The difficulty with this site on the anaerobic benzoate catabolism transcriptional regulator from Eubacteriales was how little hydrophobic surface it offered. Its helices and loops presented mostly amides, hydroxyls and charges, with a tyrosine and a histidine as the only aromatic rings. A binder had to cover these polar groups while replacing the hydrogen bonds they would otherwise make with water.

The target sequence, possibly a single domain of the protein, was: MNEIIKTVGERLKHCRMRKGLSQEQLAEKCGLHPTYIGQVERGEKNATIESIWKIANALELPLEVLFEKLVEYYSEEENLSAQAYNILDTLSKDDQRLMLTILNCIVKFRNK

The starting design, an 80-residue minibinder, was: SREERRLRRQLEQARRYAEEKRRFPGQPPEEEIRLWEELKEAADRAAREGGSREEVELIAEALYTLGDDDGAERLREAAR

Modelled complex:
């Protein structure tokens, strides 16, 4: 299914439009061709990771936001690593460091 | 007309590029860019000199098909 490609393209388009940029202006910021931007936004290209990164970076759109909820084979119930990431992501940087310190201590204690 | 016939061939070529290149992740190849440049010139001429409604729609549809959404919209707006 091309649903992921279409969703990514739609998210890029919406972000571009919110910032008031034309396809030509975004293409100039990215170093990409204007028609490529249109093809990507309509889900007509399975764009390279590099191209997606360039476009998202020019829009100041974090990649984690761009790809939010697109992993169909990960459920939060089946992927404890993803669940841990989501918990930590709600915390300040300082609290993230604290939680990682505590987690590492627990792991070391169990592995003795 | 001859212009209409040429524009129809260009639209068909744009559609072939869109279908054939859908799986290629990279930027458009030189042939596709040259077609886009030709269509941009046709759009500029139509905006300056007045094109038939059919010519305007063929150019706009070909631009849109290639991914130049802004160019297609600008031409349609200028022709109104």
């Amino acid at each position: 299914m091309n649903e992921i490609i279409k969703t990514v393209g739609e998210r890029l388009k919406h972000c571009r439009m919110r910032k008031g940029l034309s396809q030509e202006q975004l293409a100039e910021k990215c170093g990409l061709h204007p028609t490529y931007i249109g093809q990507v936004e309509r889900g007509e290209k399975n764009a390279t990771i590099e191209s997606i990164w360039k476009i998202a970076n020019a829009l100041e759109l974090p990649l984690e936001v761009l790809f939010e909820k697109l992993v169909e084979y990960y459920s939060e119930e089946e992927n404890l690593s993803a669940q841990a990431y989501n918990i930590l992501d709600t915390l300040s940087k300082d609290d993230q460091r604290l939680m990682l310190t505590i987690l590492n201590c627990i792991v070391k204690f169990r592995n003795k | 007309s001859r212009e209409e016939r040429r524009l129809r061939r260009q639209l068909e070529q744009a559609r072939r590029y869109a279908e054939e290149k859908r799986r290629f992740p990279g930027q458009p190849p030189e042939e596709e860019i040259r077609l886009w440049e030709e269509l941009k010139e046709a759009a500029d001429r139509a905006a300056r000199e007045g094109g038939s409604r059919e010519e305007v729609e063929l150019i706009a549809e070909a631009l849109y098909t290639l991914g130049d959404d802004d160019g297609a919209e600008r031409l349609r707006e200028a022709a109104r």

All structures and binding effects described here were computed, and however plausible, none was measured. Each round altered the binder, working from the best design so far, which I call the template.

Round 1 combined P25->L and D70->L. P25, in the loop after the binder's first helix, rested against the target's T48 and hydrogen-bonded through its backbone to Y36, while D70 in helix 4 bonded to the target's Q23. Grafting the pair onto the template greatly loosened its predicted grip, and both were dropped. No reliable binding mode emerged. Leucine could neither restrain a loop as proline does nor replace aspartate's hydrogen bonding, so either change may have been responsible.

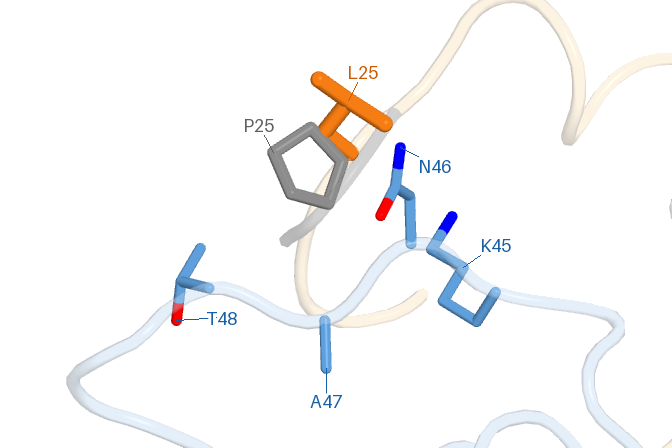
P25->L near the target's K45, N46, A47 and T48, with the old side chain gray, the new one orange and target residues blue. In every panel, a dashed line is a polar contact in that particular model; the text goes by what most predictions agree on, which may be fewer bonds.

Round 2 tried R22->K and G67->T. R22 in helix 1 only grazed the target's E44, and the loop residue G67 lay lightly against its Q23, P34, T35, G38, Q39 and R42. Introduced into the template, the changes produced a large predicted loss in binding and were discarded. The complex could not be placed with confidence. A glycine so closely surrounded may have had no room for a side chain, though the lysine could also have contributed.

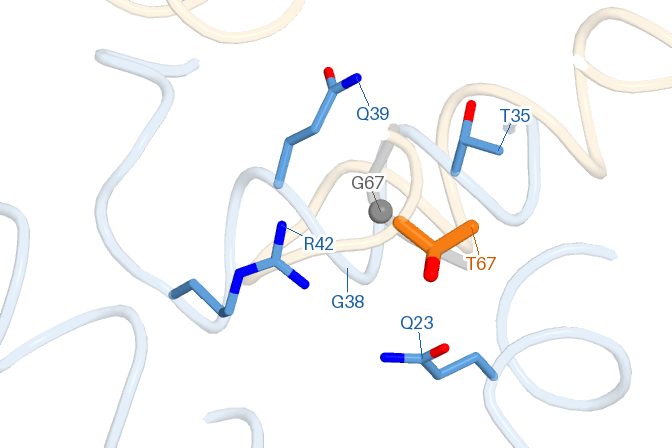
G67->T laid onto the earlier pose, with the target's Q23, T35, G38, Q39 and R42.

Round 3 made E20->R and K21->F in helix 1, where E20 had no lasting target contact and K21 just brushed the target's K45. The predicted result was a large improvement, and this became the template. R20 stayed clear of the target, while the backbone of F21 bonded to K45. The binder's R22 settled against the target's Q39 and E44, forming a salt bridge with the latter, although P25 lost its bond to Y36. Removing a positive charge beside K45 plausibly helped, but neither change was tested alone.

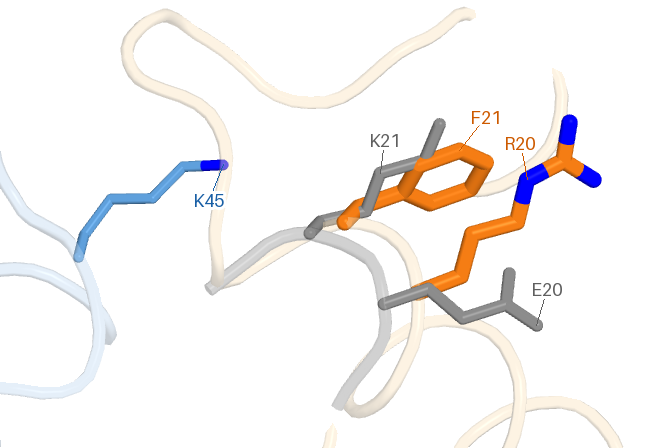
K21->F and E20->R, with the target's K45.

Round 4 paired G26->P with L66->P. Both old residues hydrogen-bonded through their backbones, G26 in the loop to the target's K45 and L66 in helix 3 to its Q39. On the template, the prolines sharply weakened the modelled grip and were not kept. No dependable pose remained. Proline restricts backbone angles and lacks an amide hydrogen, so it could have distorted either the loop or the helix.

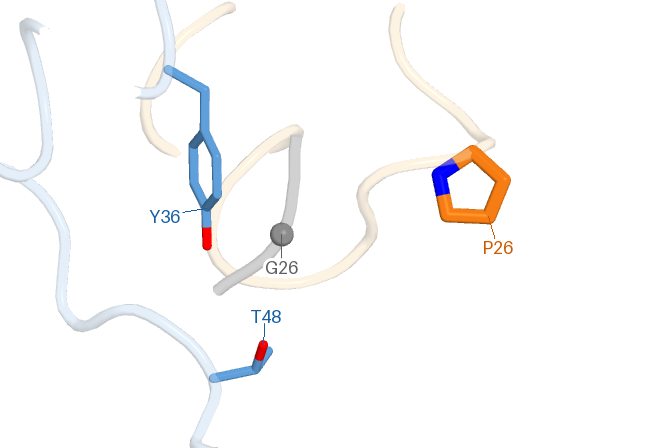
G26->P superimposed on the earlier pose, with the target's Y36 and T48.

In round 5 the changes were E32->M and D68->S. E32 in helix 2 hydrogen-bonded to the target's Q39, and the loop residue D68 skimmed its Q23 and T35. Together they produced a steep fall in predicted binding, so the template stood. The binding geometry became uncertain. Methionine would be a poor partner for the Q39 amide, though the loss of aspartate might also have unsettled the binder's loop.

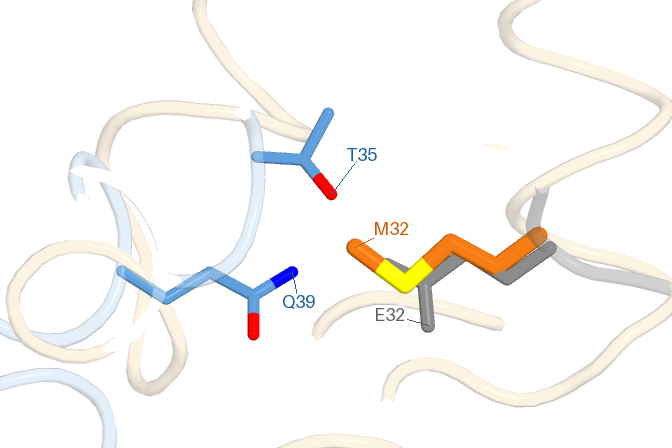
E32->M laid onto the earlier pose, with the target's T35 and Q39.

Round 6 tested P25->Q alone, at a point when the proline only grazed the target's N46 and T48. The prediction was a major setback, and the change was rejected. The variant had no trustworthy pose. Since the proline's contacts were so light, its value probably lay in its compact size or in the shape it imposed on the loop.

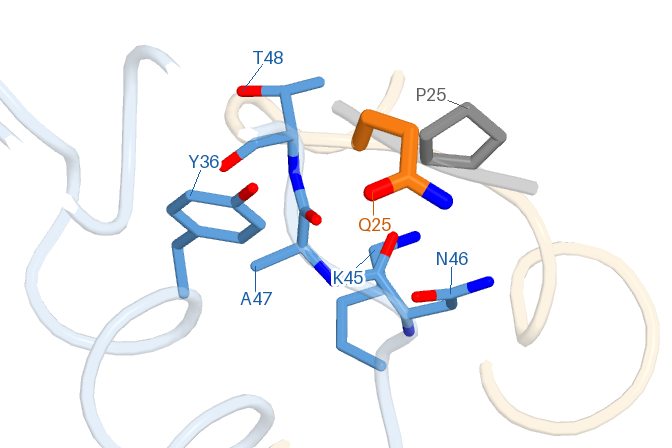
P25->Q on the earlier pose, with the target's Y36, K45, N46, A47 and T48.

Round 7 made E3->R near the start of helix 1, where the glutamate had no steady contact with the target. Grafting it onto the template improved the predicted grip, and it was carried forward. R3 made no steady contact either, but the binder's P25 regained its backbone bond to the target's Y36 and its fit against T48. The contacts did not explain how so distant a change would do this.

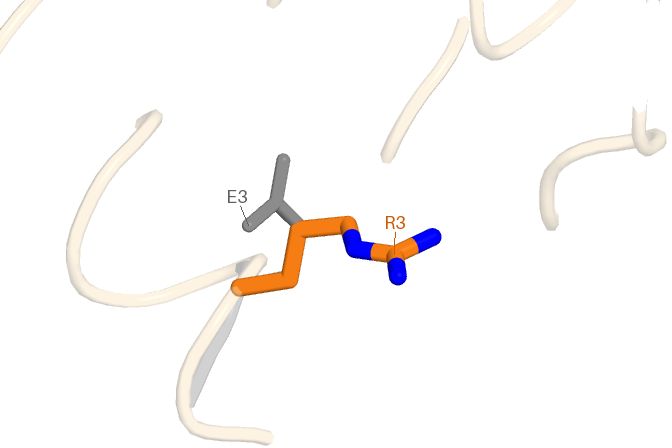
E3->R, with no target residue close enough to be drawn.

Round 8 reversed two charges, with E37->R in helix 2 and R74->E in helix 4. Neither old residue engaged the target. The pair produced essentially no net change in predicted binding and was set aside. The new side chains also stayed off the interface, and the swap left the binder's overall charge the same.

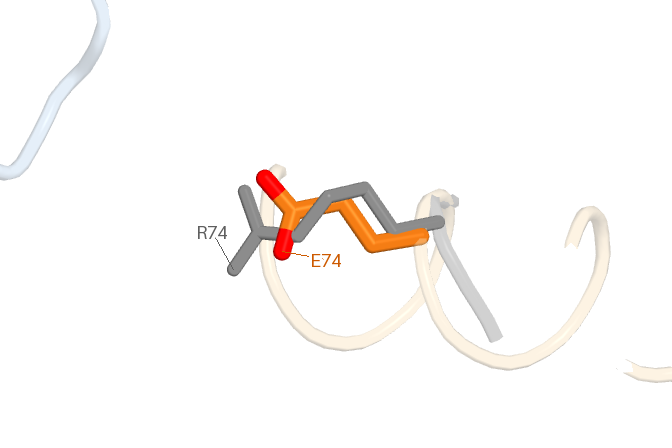
R74->E, with no target residue near enough to show.

Round 9 returned to the first loop with P25->S and Q27->E. P25 touched the target's Y36 and T48, while Q27 lay against its L32 and Y36 and bonded to the backbone of H33. In the prediction this was a setback, and neither change was retained. E27 reproduced the glutamine's contacts, and S25 kept the backbone bond to Y36 but lost the packing against T48. That loss, a looser loop or the cost of partly burying a charge could each have accounted for the decline.

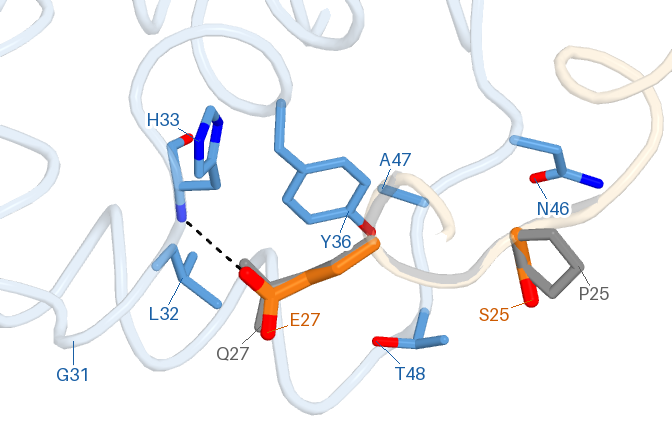
Q27->E and P25->S, with the target's G31, L32, H33, Y36, N46, A47 and T48.

Round 10 combined P28->I and D69->S. P28 in the loop leaned on the target's Y36. D69 in helix 4 formed a salt bridge with the target's R42 and sat against Q23, bonding to it through the backbone. Putting these into the template badly loosened its computed grip, and they were dropped. No convincing complex formed. Serine could not supply the charge for R42, and isoleucine would not fit a tyrosine ring as proline did, but the two effects were not separated.

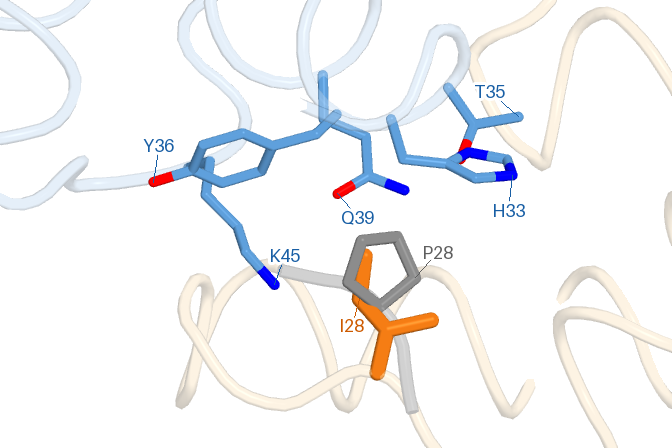
P28->I laid onto the earlier pose, with the target's H33, T35, Y36, Q39 and K45.

Round 11 introduced Q27->F and L66->Y. Q27 nestled among the target's L32, H33 and Y36, and the backbone of L66 bonded to its Q39. The changes produced a large loss in predicted binding and went no further. The pose was left unresolved. Phenylalanine could not make the glutamine's hydrogen bond to H33, and either ring may have been too bulky.

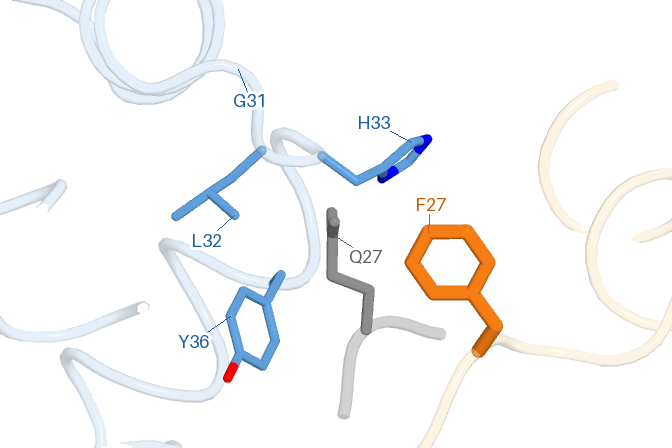
Q27->F superimposed on the earlier pose, with the target's G31, L32, H33 and Y36.

Round 12 took E37->R by itself, at a helix 2 position with no lasting target contact. The predicted effect was neutral, and the template kept its glutamate. R37 did not engage the target either, suggesting that charge mattered little here.

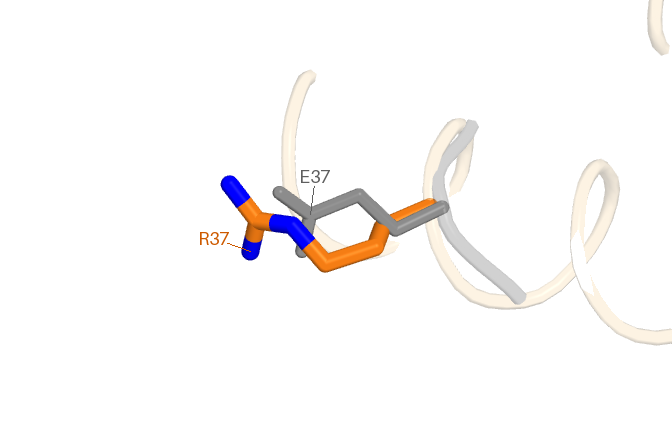
E37->R, with no target residue within drawing range.

Round 13 tried F21->H and T65->N. The backbone of F21 bonded to the target's K45, and T65 in helix 3 grazed its R42 and E44. Grafted onto the template, the pair loosened the predicted grip and was discarded. H21 hydrogen-bonded to the target's Q39 and E44 and lay against both and K45, while N65 remained peripheral. The binder's R22 gained a bond between its backbone and that of E44, but lost the salt bridge and its contact with Q39. Histidine may have competed with R22 for the same partners, although a cost from asparagine could not be excluded.

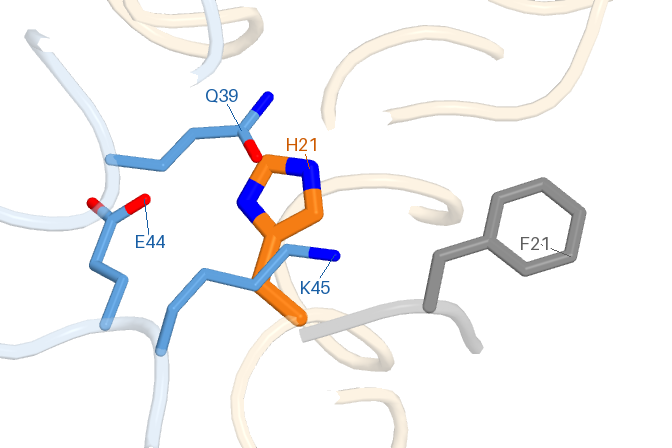
F21->H with the old binder laid onto the new pose, beside the target's Q39, E44 and K45.

Round 14 made E31->D in helix 2 and R74->E in helix 4, neither at a position in steady contact with the target. The pair produced a gain in predicted binding and became the template. Both new residues stayed off the interface. However, the binder's F21 traded its backbone bond for packing against the target's Q39, E44 and K45, while R22 stopped packing against Q39 and E44. Better seating of the phenyl ring may have helped, but the route was unclear. R74->E had been part of a neutral pair in round 8, which hinted at a role for D31 without isolating it.

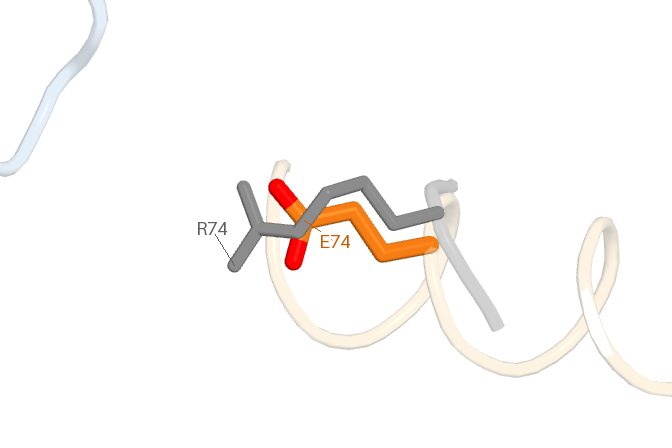
R74->E, with no target residue close enough to appear.

Round 15 combined F24->R and P25->L in the first loop. The backbone of F24 bonded to the target's K45, and P25 bonded to its Y36 while resting on A47 and T48. The computed outcome was a severe setback, leaving the template as it was. No credible pose was found. Replacing P25 with a larger residue again looked suspect, and an arginine near K45 may have added repulsion.

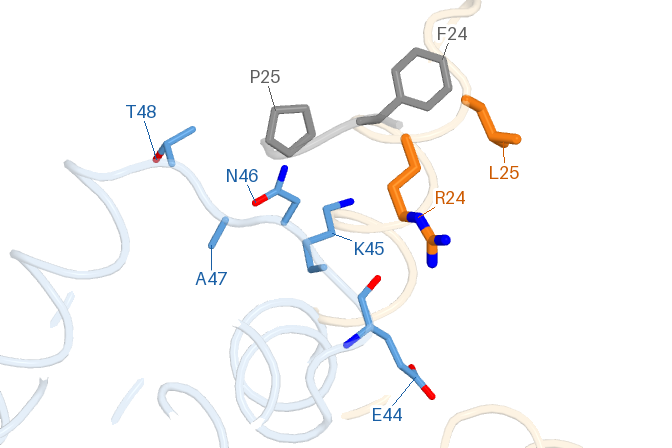
P25->L and F24->R on the earlier pose, with the target's E44, K45, N46, A47 and T48.

Round 16 tested G67->Q alone, at the glycine lying close over the target's helix from P34 to R42. This change drastically loosened the template's predicted grip and was rejected. The binder no longer docked reliably. Taken with the threonine in round 2, this suggested that the loop needed glycine, for either its small size or its unusual backbone freedom.

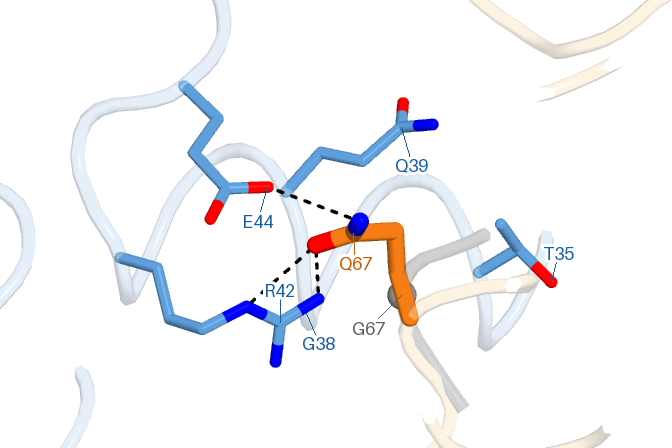
G67->Q, with the target's T35, G38, Q39, R42 and E44.

Round 17 paired Q27->Y with D69->T. Q27 contacted the target's L32, H33 and Y36, and D69 held its Q23 and R42. Introduced into the template, they produced a heavy loss in predicted binding and were dropped. The arrangement of the complex was again uncertain. An aromatic ring at 27 and a neutral residue at 69 had each appeared in an earlier losing pair, so both were suspect, with neither isolated.

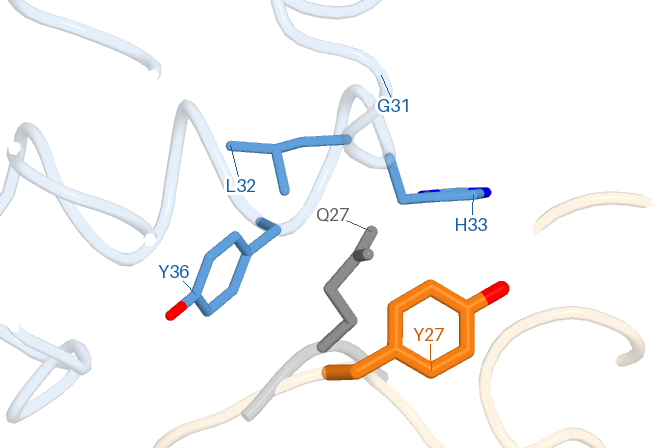
Q27->Y laid onto the earlier pose, with the target's G31, L32, H33 and Y36.

Round 18 made L66->I, at the helix 3 residue whose backbone bonded to the target's Q39. The prediction was a setback, and leucine stayed. I66 preserved that bond, but the binder's P25 lost contact with the target's A47, and Q27 with its Y36. As proline and tyrosine here had also belonged to losing variants, leucine's particular shape may have helped to position the first loop.

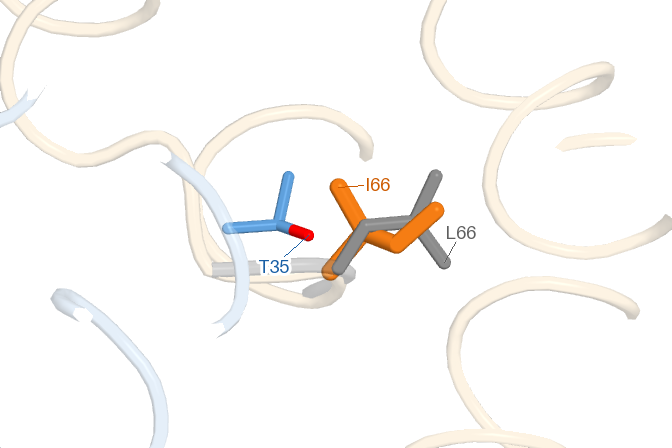
L66->I, with the target's T35.

The best design overall was the template from round 14, carrying E3->R, E20->R, K21->F, E31->D and R74->E. It was predicted to bind far better than the start, with a confidently modelled interface.

Its sequence was: SRRERRLRRQLEQARRYAERFRRFPGQPPEDEIRLWEELKEAADRAAREGGSREEVELIAEALYTLGDDDGAEELREAAR

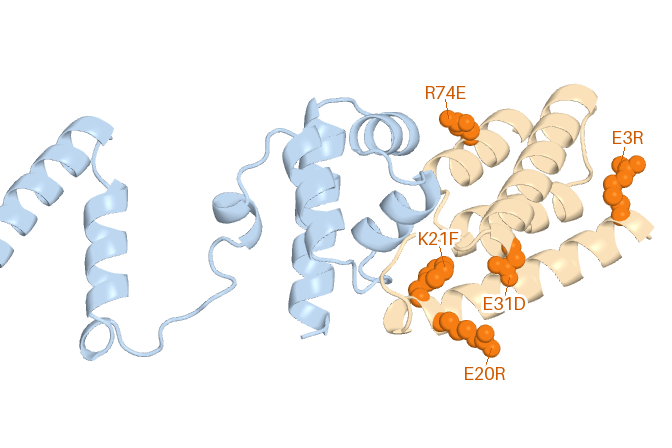
The final complex, with the target pale blue, the binder pale orange and the side chains that differ from the start as orange spheres.

The predictions favored a binder that fitted this polar surface closely and made much use of its own backbone. In the first loop, F24 and G26 bonded to the target's K45, compact P25 and P28 met its T48 and Y36 respectively, and the amide of Q27 reached the backbone of H33. Helix 2 supplied E32 as a hydrogen-bond acceptor for the target's Q39, with hydrophobic I33 and W36 over its H33, though these two were never varied. Further along, Y64 lay against the target's R42, L66 and G67 allowed a close approach to Q39, and the acidic D69 and D70 held Q23, with D69 also pairing with R42. At 21, the favored design set a phenyl ring against the target's Q39, E44 and K45. Its R22 ended up bonded to the target's N2 and G43, albeit near the like charge of K6.

The clearest things to avoid, as predicted from single changes, were a side chain at 67, the replacement of P25 with a larger residue, and even isoleucine at 66. Paired changes also argued, less directly, against aromatic rings at 27, new prolines at 26 or 66, and removing the acids at 32, 69 or 70. The predicted gains came from changes at the rim of the site or away from it, with the central residues left intact.